# Side-chain substitutions in a minibinder against a VapC45 PIN like domain-containing protein

Target, a VapC45 PIN like domain-containing protein from Actinomycetota: MIFVDASVPRSVAAEIKKARSKTVWIGDVFPLDTKDTVWLAEAGRQGWLVITRDKKIRKRPGERRVITESGAGCFVLVYREDLKKSEIAEMILSFLEEMESLFERTPRPFIYTVTKNGDFKQYRL

Starting binder: QGGSSSRRRVKRLVERLLRRLYERFINALEREGMSPEEVLEEATAELKALYRRFYRDVRRNSDRALQYMFRGFVRMYLLIEDEAERRRREQ

Here is the predicted structure of the unmutated complex.
Amino acid sequence: MIFVDASVPRSVAAEIKKARSKTVWIGDVFPLDTKDTVWLAEAGRQGWLVITRDKKIRKRPGERRVITESGAGCFVLVYREDLKKSEIAEMILSFLEEMESLFERTPRPFIYTVTKNGDFKQYRL
Amino acid sequence: QGGSSSRRRVKRLVERLLRRLYERFINALEREGMSPEEVLEEATAELKALYRRFYRDVRRNSDRALQYMFRGFVRMYLLIEDEAERRRREQ
């Protein structure tokens, strides 16, 4: 199951859902002001593939601890702010198979960053 | 005592409300002929309304109480989605 947080537009998550029916955008199930520690804990417990643009989850001690303790696997998108929603969707869809392959092969917890060029780098936890 | 007892009470309340919402939406699929997409849109709206109803109580509880509520909401959404998909296959 793919889980997309509020930092990614709902319309982008809808495009992902067309390609992978088991996709959830946080705003469809919970208020958008939900603390990251709350949904990260459940995403780790459930083994969801997390897609986010929030680079700060790598550095904030509370979020890092929850990712580590819950066993979350997160992909952090790195792109310029001037990308259109359709271009963001195309970026994610272009690398979705590799995200899924890495999710299956990489021991959790993990954080990968993903650039527009398809460069995957694992952040040290 | 108040934190632990409050969390168990919130848990039981959330479980009852989610069960009632699930039964309502399954009946909508069966009885009213609503499309699976319409049922999921309504379920999403009702989940948010349910959260707003209990927002003050949930917000004042620990992060664990909020995690429990979030877990319940996601589980119900996925159950409704699975049932809606199952019924599309039967058509």
């Amino acid at each position: 199951m793919i889980f997309v947080d509020a930092s990614v537009p709902r319309s982008v998550a809808a495009e992902i859902k067309k390609a992978r029916s088991k996709t959830v955008w946080i705003g469809d199930v919970f208020p958008l002001d939900t603390k990251d520690t709350v949904w990260l804990a459940e995403a780790g417990r459930q083994g969801w593939l997390v897609i986010t643009r929030d680079k700060k989850i790598r550095k904030r001690p509370g979020e890092r601890r929850v990712i580590t303790e819950s066993g979350a696997g997160c992909f952090v998108l790195v792109y310029r702010e001037d990308l259109k929603k359709s271009e963001i969707a195309e970026m994610i869809l272009s690398f979705l198979e590799e995200m899924e392959s890495l999710f299956e092969r990489t021991p959790r917890p993990f954080i990968y960053t993903v650039t527009k060029n398809g460069d995957f780098k694992q952040y040290r936890l | 005592q108040g934190g632990s007892s409050s969390r168990r009470r919130v848990k039981r309340l959330v479980e009852r409300l989610l069960r009632r919402l699930y039964e309502r939406f399954i009946n909508a699929l069966e009885r009213e002929g609503m499309s699976p997409e319409e049922v999921l849109e309504e379920a999403t709206a009702e989940l948010k309304a349910l959260y707003r109803r209990f927002y003050r109580d949930v917000r004042r509880n620990s992060d664990r109480a909020l995690q429990y509520m979030f877990r319940g909401f996601v589980r119900m959404y996925l159950l409704i989605e699975d049932e809606a998909e199952r019924r599309r296959r039967e058509q």

All structures and binding effects described here were computed, and experiments would be needed to confirm them.

## 1. L66V and Y77A

The binder substitutions L66V and Y77A were predicted to destabilize the complex, and the starting design remained the running best. In its third helix, L66 had rested against target V38 and Y77 against target V29. Both replacements removed hydrophobic bulk, but the candidate could not be placed reliably on the target, leaving the cause unclear.

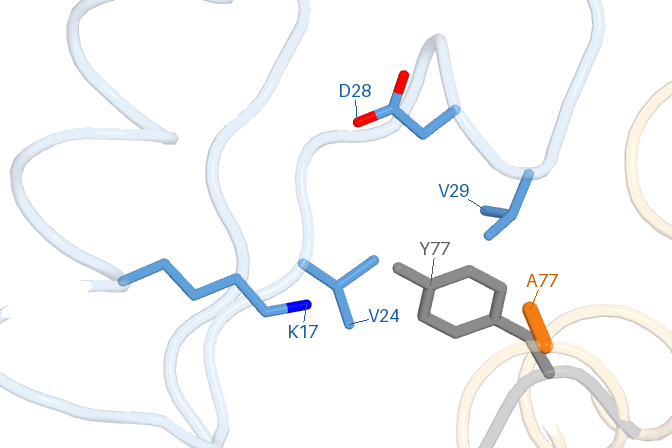
Y77A near target K17, V24, D28 and V29, with the old side chain in gray, the new one in orange and target residues in blue. Here and below, any dashes link polar atoms that lie close in one sampled model; only those that persist from model to model count as bonds in the text.

## 2. K48R and E81D

With K48R and E81D, the modelled interaction got stronger, and both were carried forward. In helix 2, arginine kept lysine's hydrogen bond to the target G27 backbone. In helix 3, aspartate kept glutamate's salt bridge with target K17. Charges and partners were unchanged, so the contacts did not explain the gain.

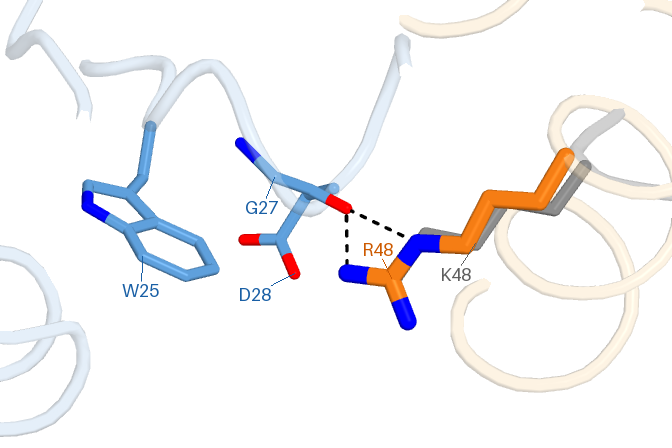
K48R beside target W25, G27 and D28.

## 3. Q67N and D82E

Q67N and D82E, both in helix 3, were predicted to diminish binding and were dropped. Q67 had lain against target V38 and A41, whereas the shorter asparagine only grazed that helix. E82 lost the salt bridge that D82 had made with target K22. Either change could have loosened the interface.

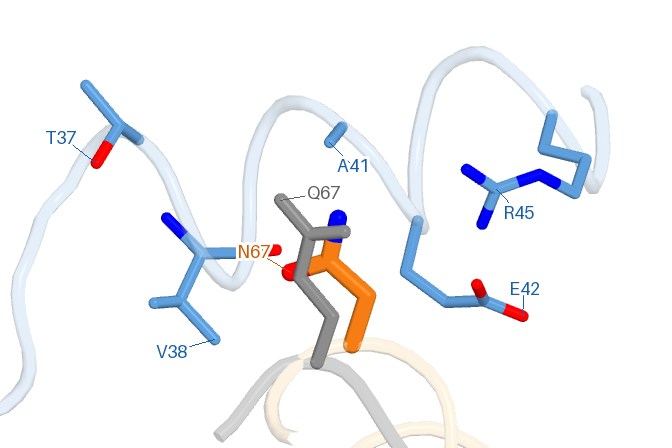
Q67N facing target T37, V38, A41, E42 and R45.

## 4. R48Q and V74L

The pairing of R48Q with V74L was predicted to be damaging and was not retained. Q48 kept the hydrogen bond to the target G27 backbone and also reached F30 and P31. L74, in helix 3, added target V24 to valine's partners, V29 and W48. Binder M69 and L78, however, lost contact with target F30 and V24, respectively, which may have offset these additions.

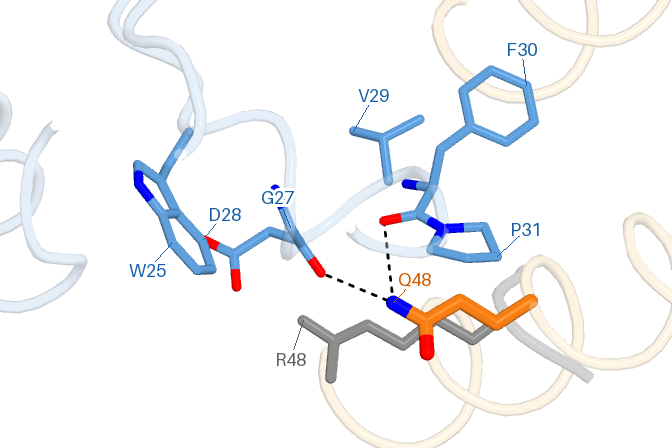
R48Q alongside target W25, G27, D28, V29, F30 and P31.

## 5. T44Q and V74M

T44Q and V74M were predicted to stabilize the complex, giving a new running best. Q44, in helix 2, still touched target D28 but gave up threonine's hydrogen bond to its backbone, which binder R48 now engaged. M74 left target V29 and settled among M1, F3, V24, F30 and W48. Long, flexible methionine plausibly suited this hydrophobic patch, although its effect was not isolated.

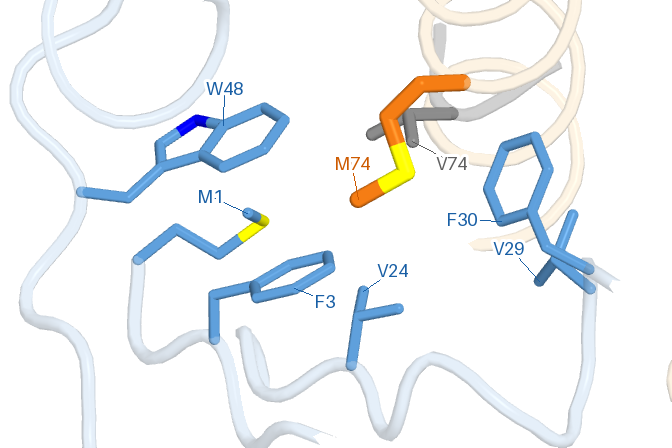
V74M among target M1, F3, V24, V29, F30 and W48.

## 6. R52Q

R52Q was predicted to be tolerated, with no clear change, so the running best kept its arginine. Both side chains leaned from helix 2 onto target P31, suggesting that this loop contact did not require a positive charge.

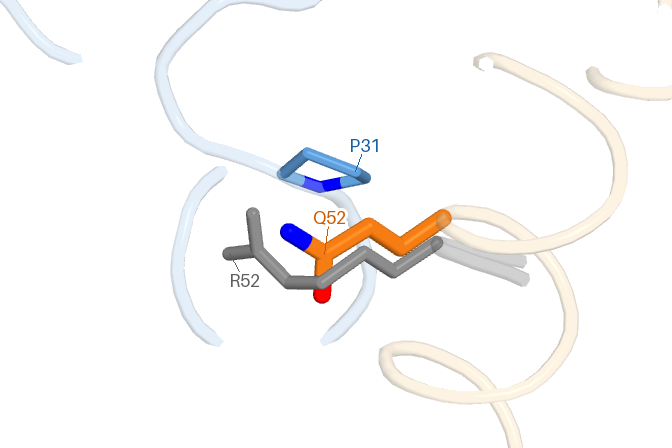
R52Q next to target P31.

## 7. Q44Y, Y51M, L66Y and Q67F

When Q44Y, Y51M, L66Y and Q67F were combined, the modelled interaction got much weaker, and all were discarded. Previously, Q44 had met target D28, Y51 had covered F30 and P31, L66 had touched K35 and V38, and Q67 had faced V38 and A41. No dependable binding arrangement emerged. The new aromatic rings may have crowded the interface, or the loss of the Y51 ring may have mattered.

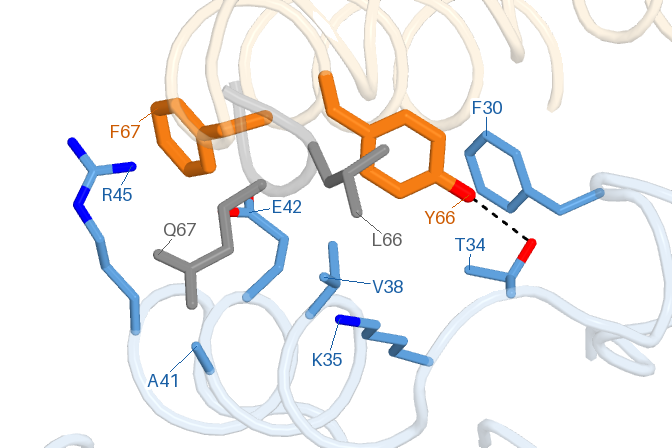
Q67F and L66Y near target F30, T34, K35, V38, A41, E42 and R45.

## 8. Q67I

On its own, Q67I was predicted to boost binding, and it joined the running best. Isoleucine contacted the same target residues as glutamine, V38 and A41. Because both are nonpolar, a branched hydrocarbon probably matched them better than a polar amide did.

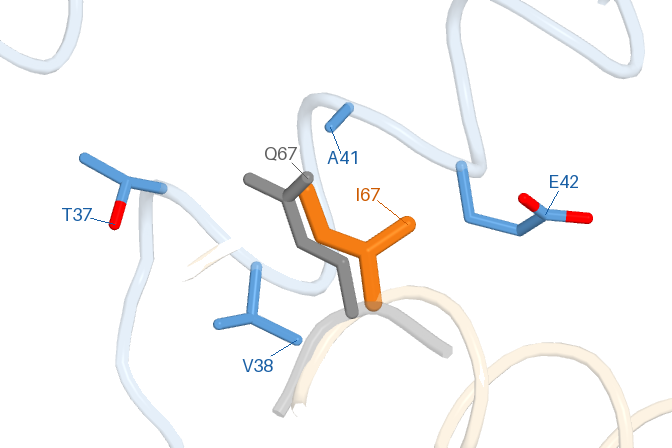
Q67I opposite target T37, V38, A41 and E42.

## 9. L66P and F70L

L66P together with F70L was predicted to destabilize the complex severely, and neither was kept. Binder F70 had sat among target F3, F30, V38, W39, E42 and W48; leucine reached only F30 and V38. P66 lost leucine's contact with target V38, and proline, lacking a backbone amide hydrogen, may also have distorted helix 3. An underfilled aromatic pocket was an equally plausible cause.

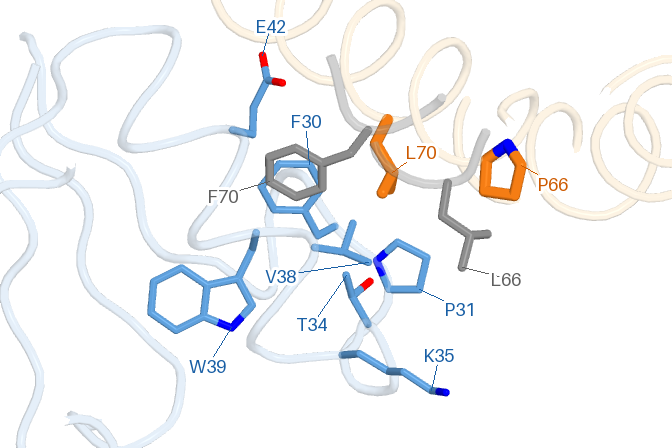
F70L and L66P near target F30, P31, T34, K35, V38, W39 and E42.

## 10. R24K, L47M, F73I and E90Q

The set R24K, L47M, F73I and E90Q was predicted to be advantageous and was adopted in full. Binder positions 24 and 90 had no persistent target partner before or after. M47 preserved the contact with target V29, and I73 that with F30. Binder Y51 and F70 newly reached target T34, hinting at a closer fit that could not be assigned to any one substitution.

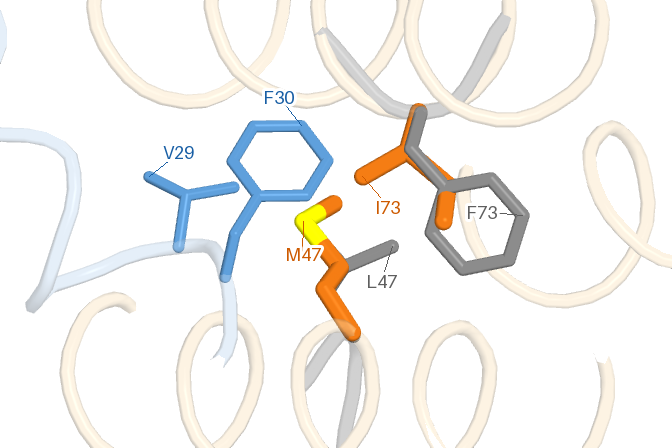
F73I and L47M beside target V29 and F30.

## 11. F70N and Y77F

F70N and Y77F were predicted to diminish binding sharply, leaving the running best unchanged. The candidate's position on the target was uncertain. Y77F removed only a hydroxyl from a ring lying against target V24 and V29, whereas F70N put a small polar group in place of the ring that had filled the aromatic pocket. The latter seemed the likelier cause.

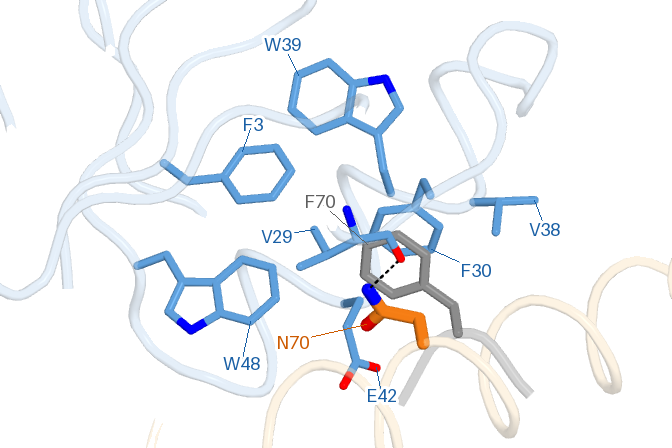
F70N with target F3, V29, F30, V38, W39, E42 and W48.

## 12. R48W and R71Y

A much weaker modelled interaction followed R48W and R71Y, so both arginines stayed. Binder R48 had run along target D28, V29 and F30, hydrogen bonding to the D28 backbone. R71, in helix 3, had formed a salt bridge with target E42, despite the nearby positive charge of R45. The candidate gave no trustworthy complex, perhaps because bulky neutral rings could not reproduce those polar interactions.

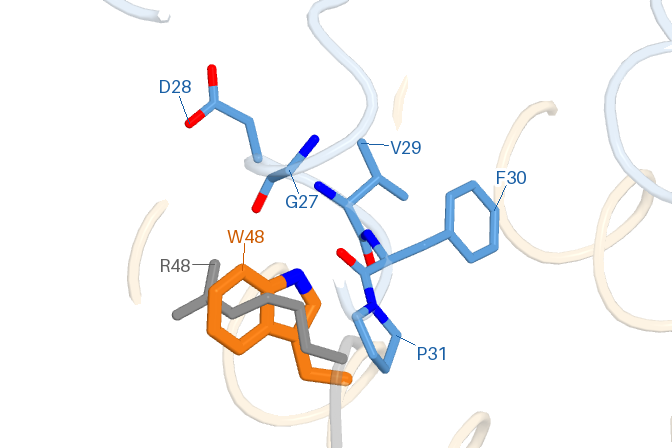
R48W near target G27, D28, V29, F30 and P31.

## 13. Y77T

The single substitution Y77T was predicted to be highly damaging and was rejected. Tyrosine had spanned target V24 and V29, but threonine reached only V29. This suggested a need for a large side chain here, consistent with the earlier candidate carrying Y77A. Threonine's modest helix propensity may also have contributed.

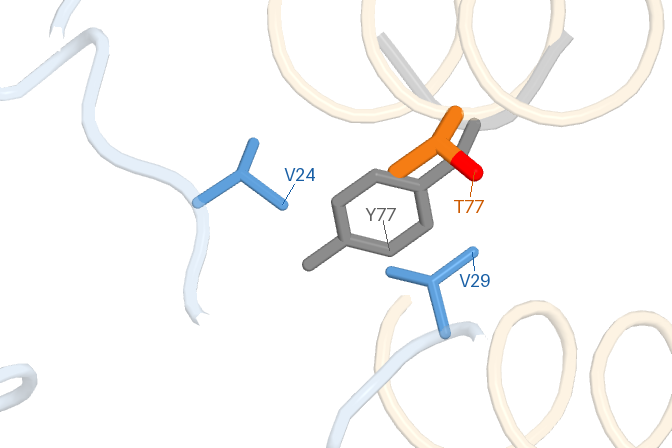
Y77T facing target V24 and V29.

## 14. M47F and L66V

M47F and L66V were predicted to boost binding, and this candidate became the running best. F47 only brushed target V29, which methionine had contacted, while V66 stayed against V38. Binder E85 gained contact with target S21, but D63 lost its salt bridge to K35 and Y77 moved off V24. These shifts offered no clear explanation. The result did suggest that Y77A, rather than L66V, had been the liability in the first candidate.

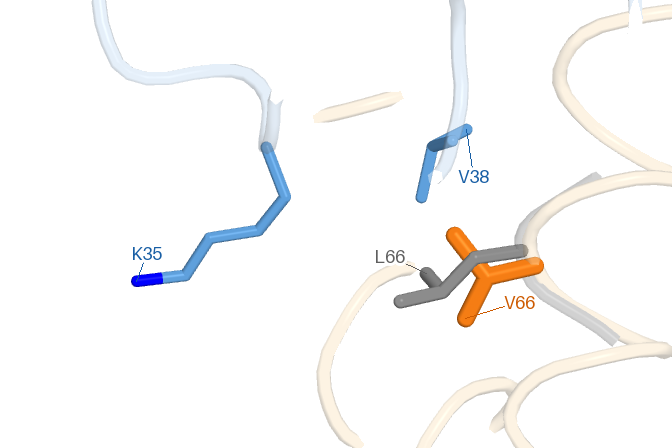
L66V beside target K35 and V38.

## 15. K11M and D63E

K11M with D63E was predicted to destabilize the complex markedly, and the pair was set aside. Binder position 11, in helix 1, made no lasting target contact in either form. E63 formed a hydrogen bond with target T37 where D63 had lacked a steady partner, and binder R48 shifted its contacts. Nothing in these changes accounted for so large a predicted loss.

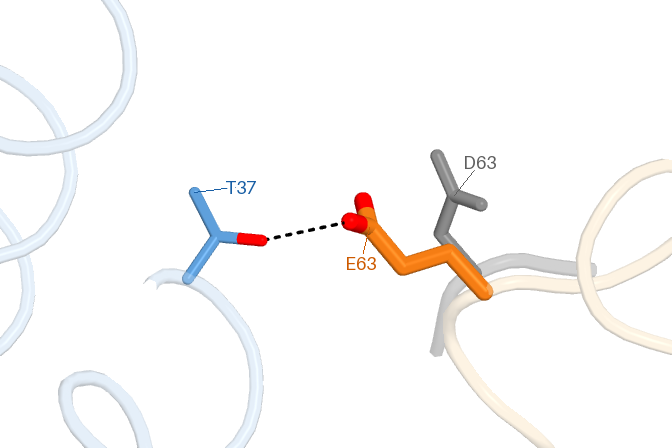
D63E next to target T37.

## 16. R48M, Y51F, R52K and L78M

The modelled interaction got weaker with R48M, Y51F, R52K and L78M, none of which was kept. F51 and K52 retained their predecessors' contacts, and M78, like L78, only skimmed the target. M48 preserved a main-chain hydrogen bond with target V29 but lost the one to the D28 backbone, which methionine's side chain cannot donate. That loss may have contributed, as may binder F70's separation from target T34.

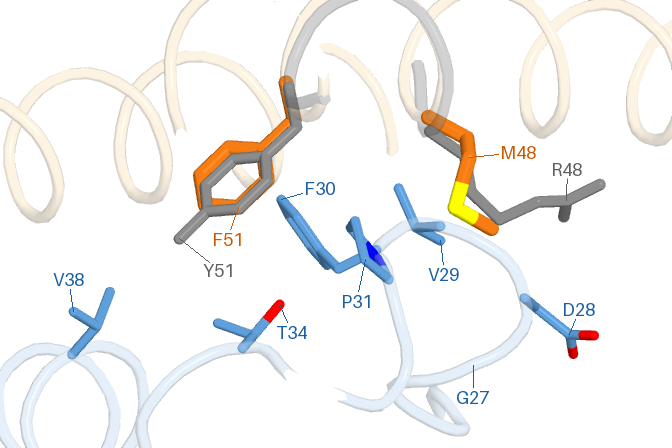
R48M and Y51F along target G27, D28, V29, F30, P31, T34 and V38.

## 17. E32D, F54L, V66A and I67E

E32D, F54L, V66A and I67E were together predicted to diminish binding, and the running best stood. Binder positions 32 and 54 had no regular target contact. A66 still met target V38, and E67 met V38 and A41, while binder D63 regained its salt bridge with target K35. Offering less hydrocarbon and a negative charge to this nonpolar surface probably outweighed that gain.

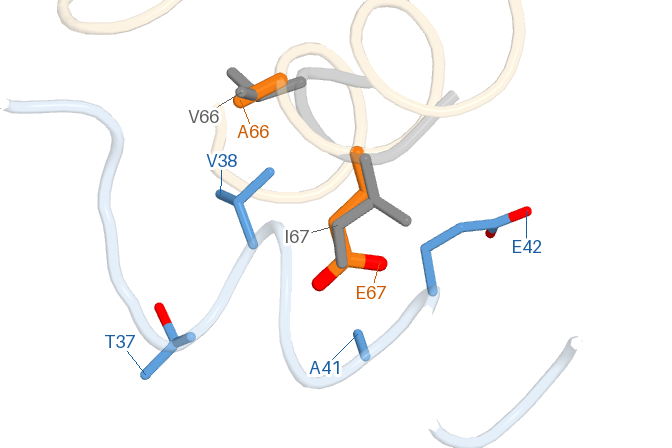
I67E and V66A opposite target T37, V38, A41 and E42.

## 18. Y55Q, R71Q, Y77D and D82Y

The combination of Y55Q, R71Q, Y77D and D82Y was predicted to be severely damaging and was not adopted. No reliable placement was obtained. Y55 and D82 had been only marginally in touch with target K35 and K22. More probably, the loss came from removing the charge that paired R71 with target E42, or from replacing the Y77 ring beside target V29 with a carboxylate.

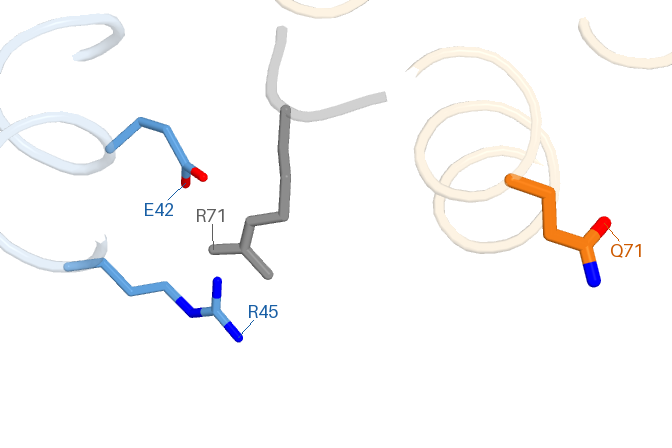
R71Q near target E42 and R45, with the candidate superimposed on the earlier design's pose.

## Final design and target preferences

Candidate 14 was the best overall, with a confidently modelled interface and much stronger predicted binding than the starting design. It carried R24K, T44Q, L47F, K48R, L66V, Q67I, F73I, V74M, E81D and E90Q.

Final binder: QGGSSSRRRVKRLVERLLRRLYEKFINALEREGMSPEEVLEEAQAEFRALYRRFYRDVRRNSDRAVIYMFRGIMRMYLLIDDEAERRRRQQ

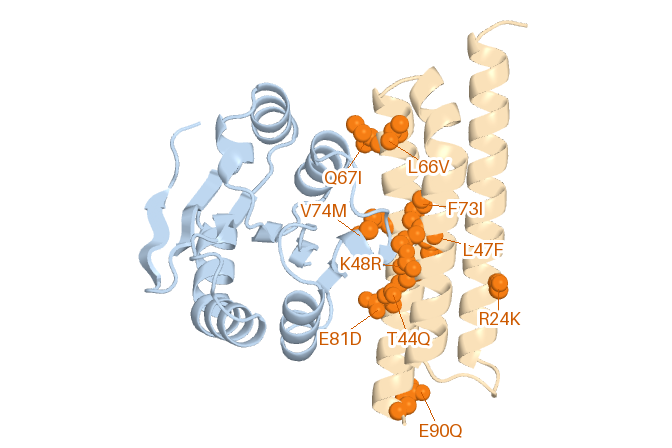
The final complex, with the target in pale blue, the binder in pale orange and side chains that differ from the start as orange spheres.

The predictions favored a hydrophobic face on binder helix 3, with F70 and M74 against the target's aromatic patch around F3, F30 and W48. Aliphatic residues at 66 and 67 suited target V38 and A41, I73 covered F30, and Y77 supplied a large ring beside V29. On helix 2, Y51 lay over target F30, P31 and T34, while position 52 accepted arginine or glutamine.

The best-scoring arrangement also kept polar links: binder R48 to the target D28 backbone, R71 to E42 and D81 to K17. Predictions disfavored candidates with small or polar residues replacing F70 or Y77, proline at 66, a negative charge at 67, or neutral replacements for R48 or R71. Of these, only the penalty at 77 was seen with a single substitution, so the others remain inferences.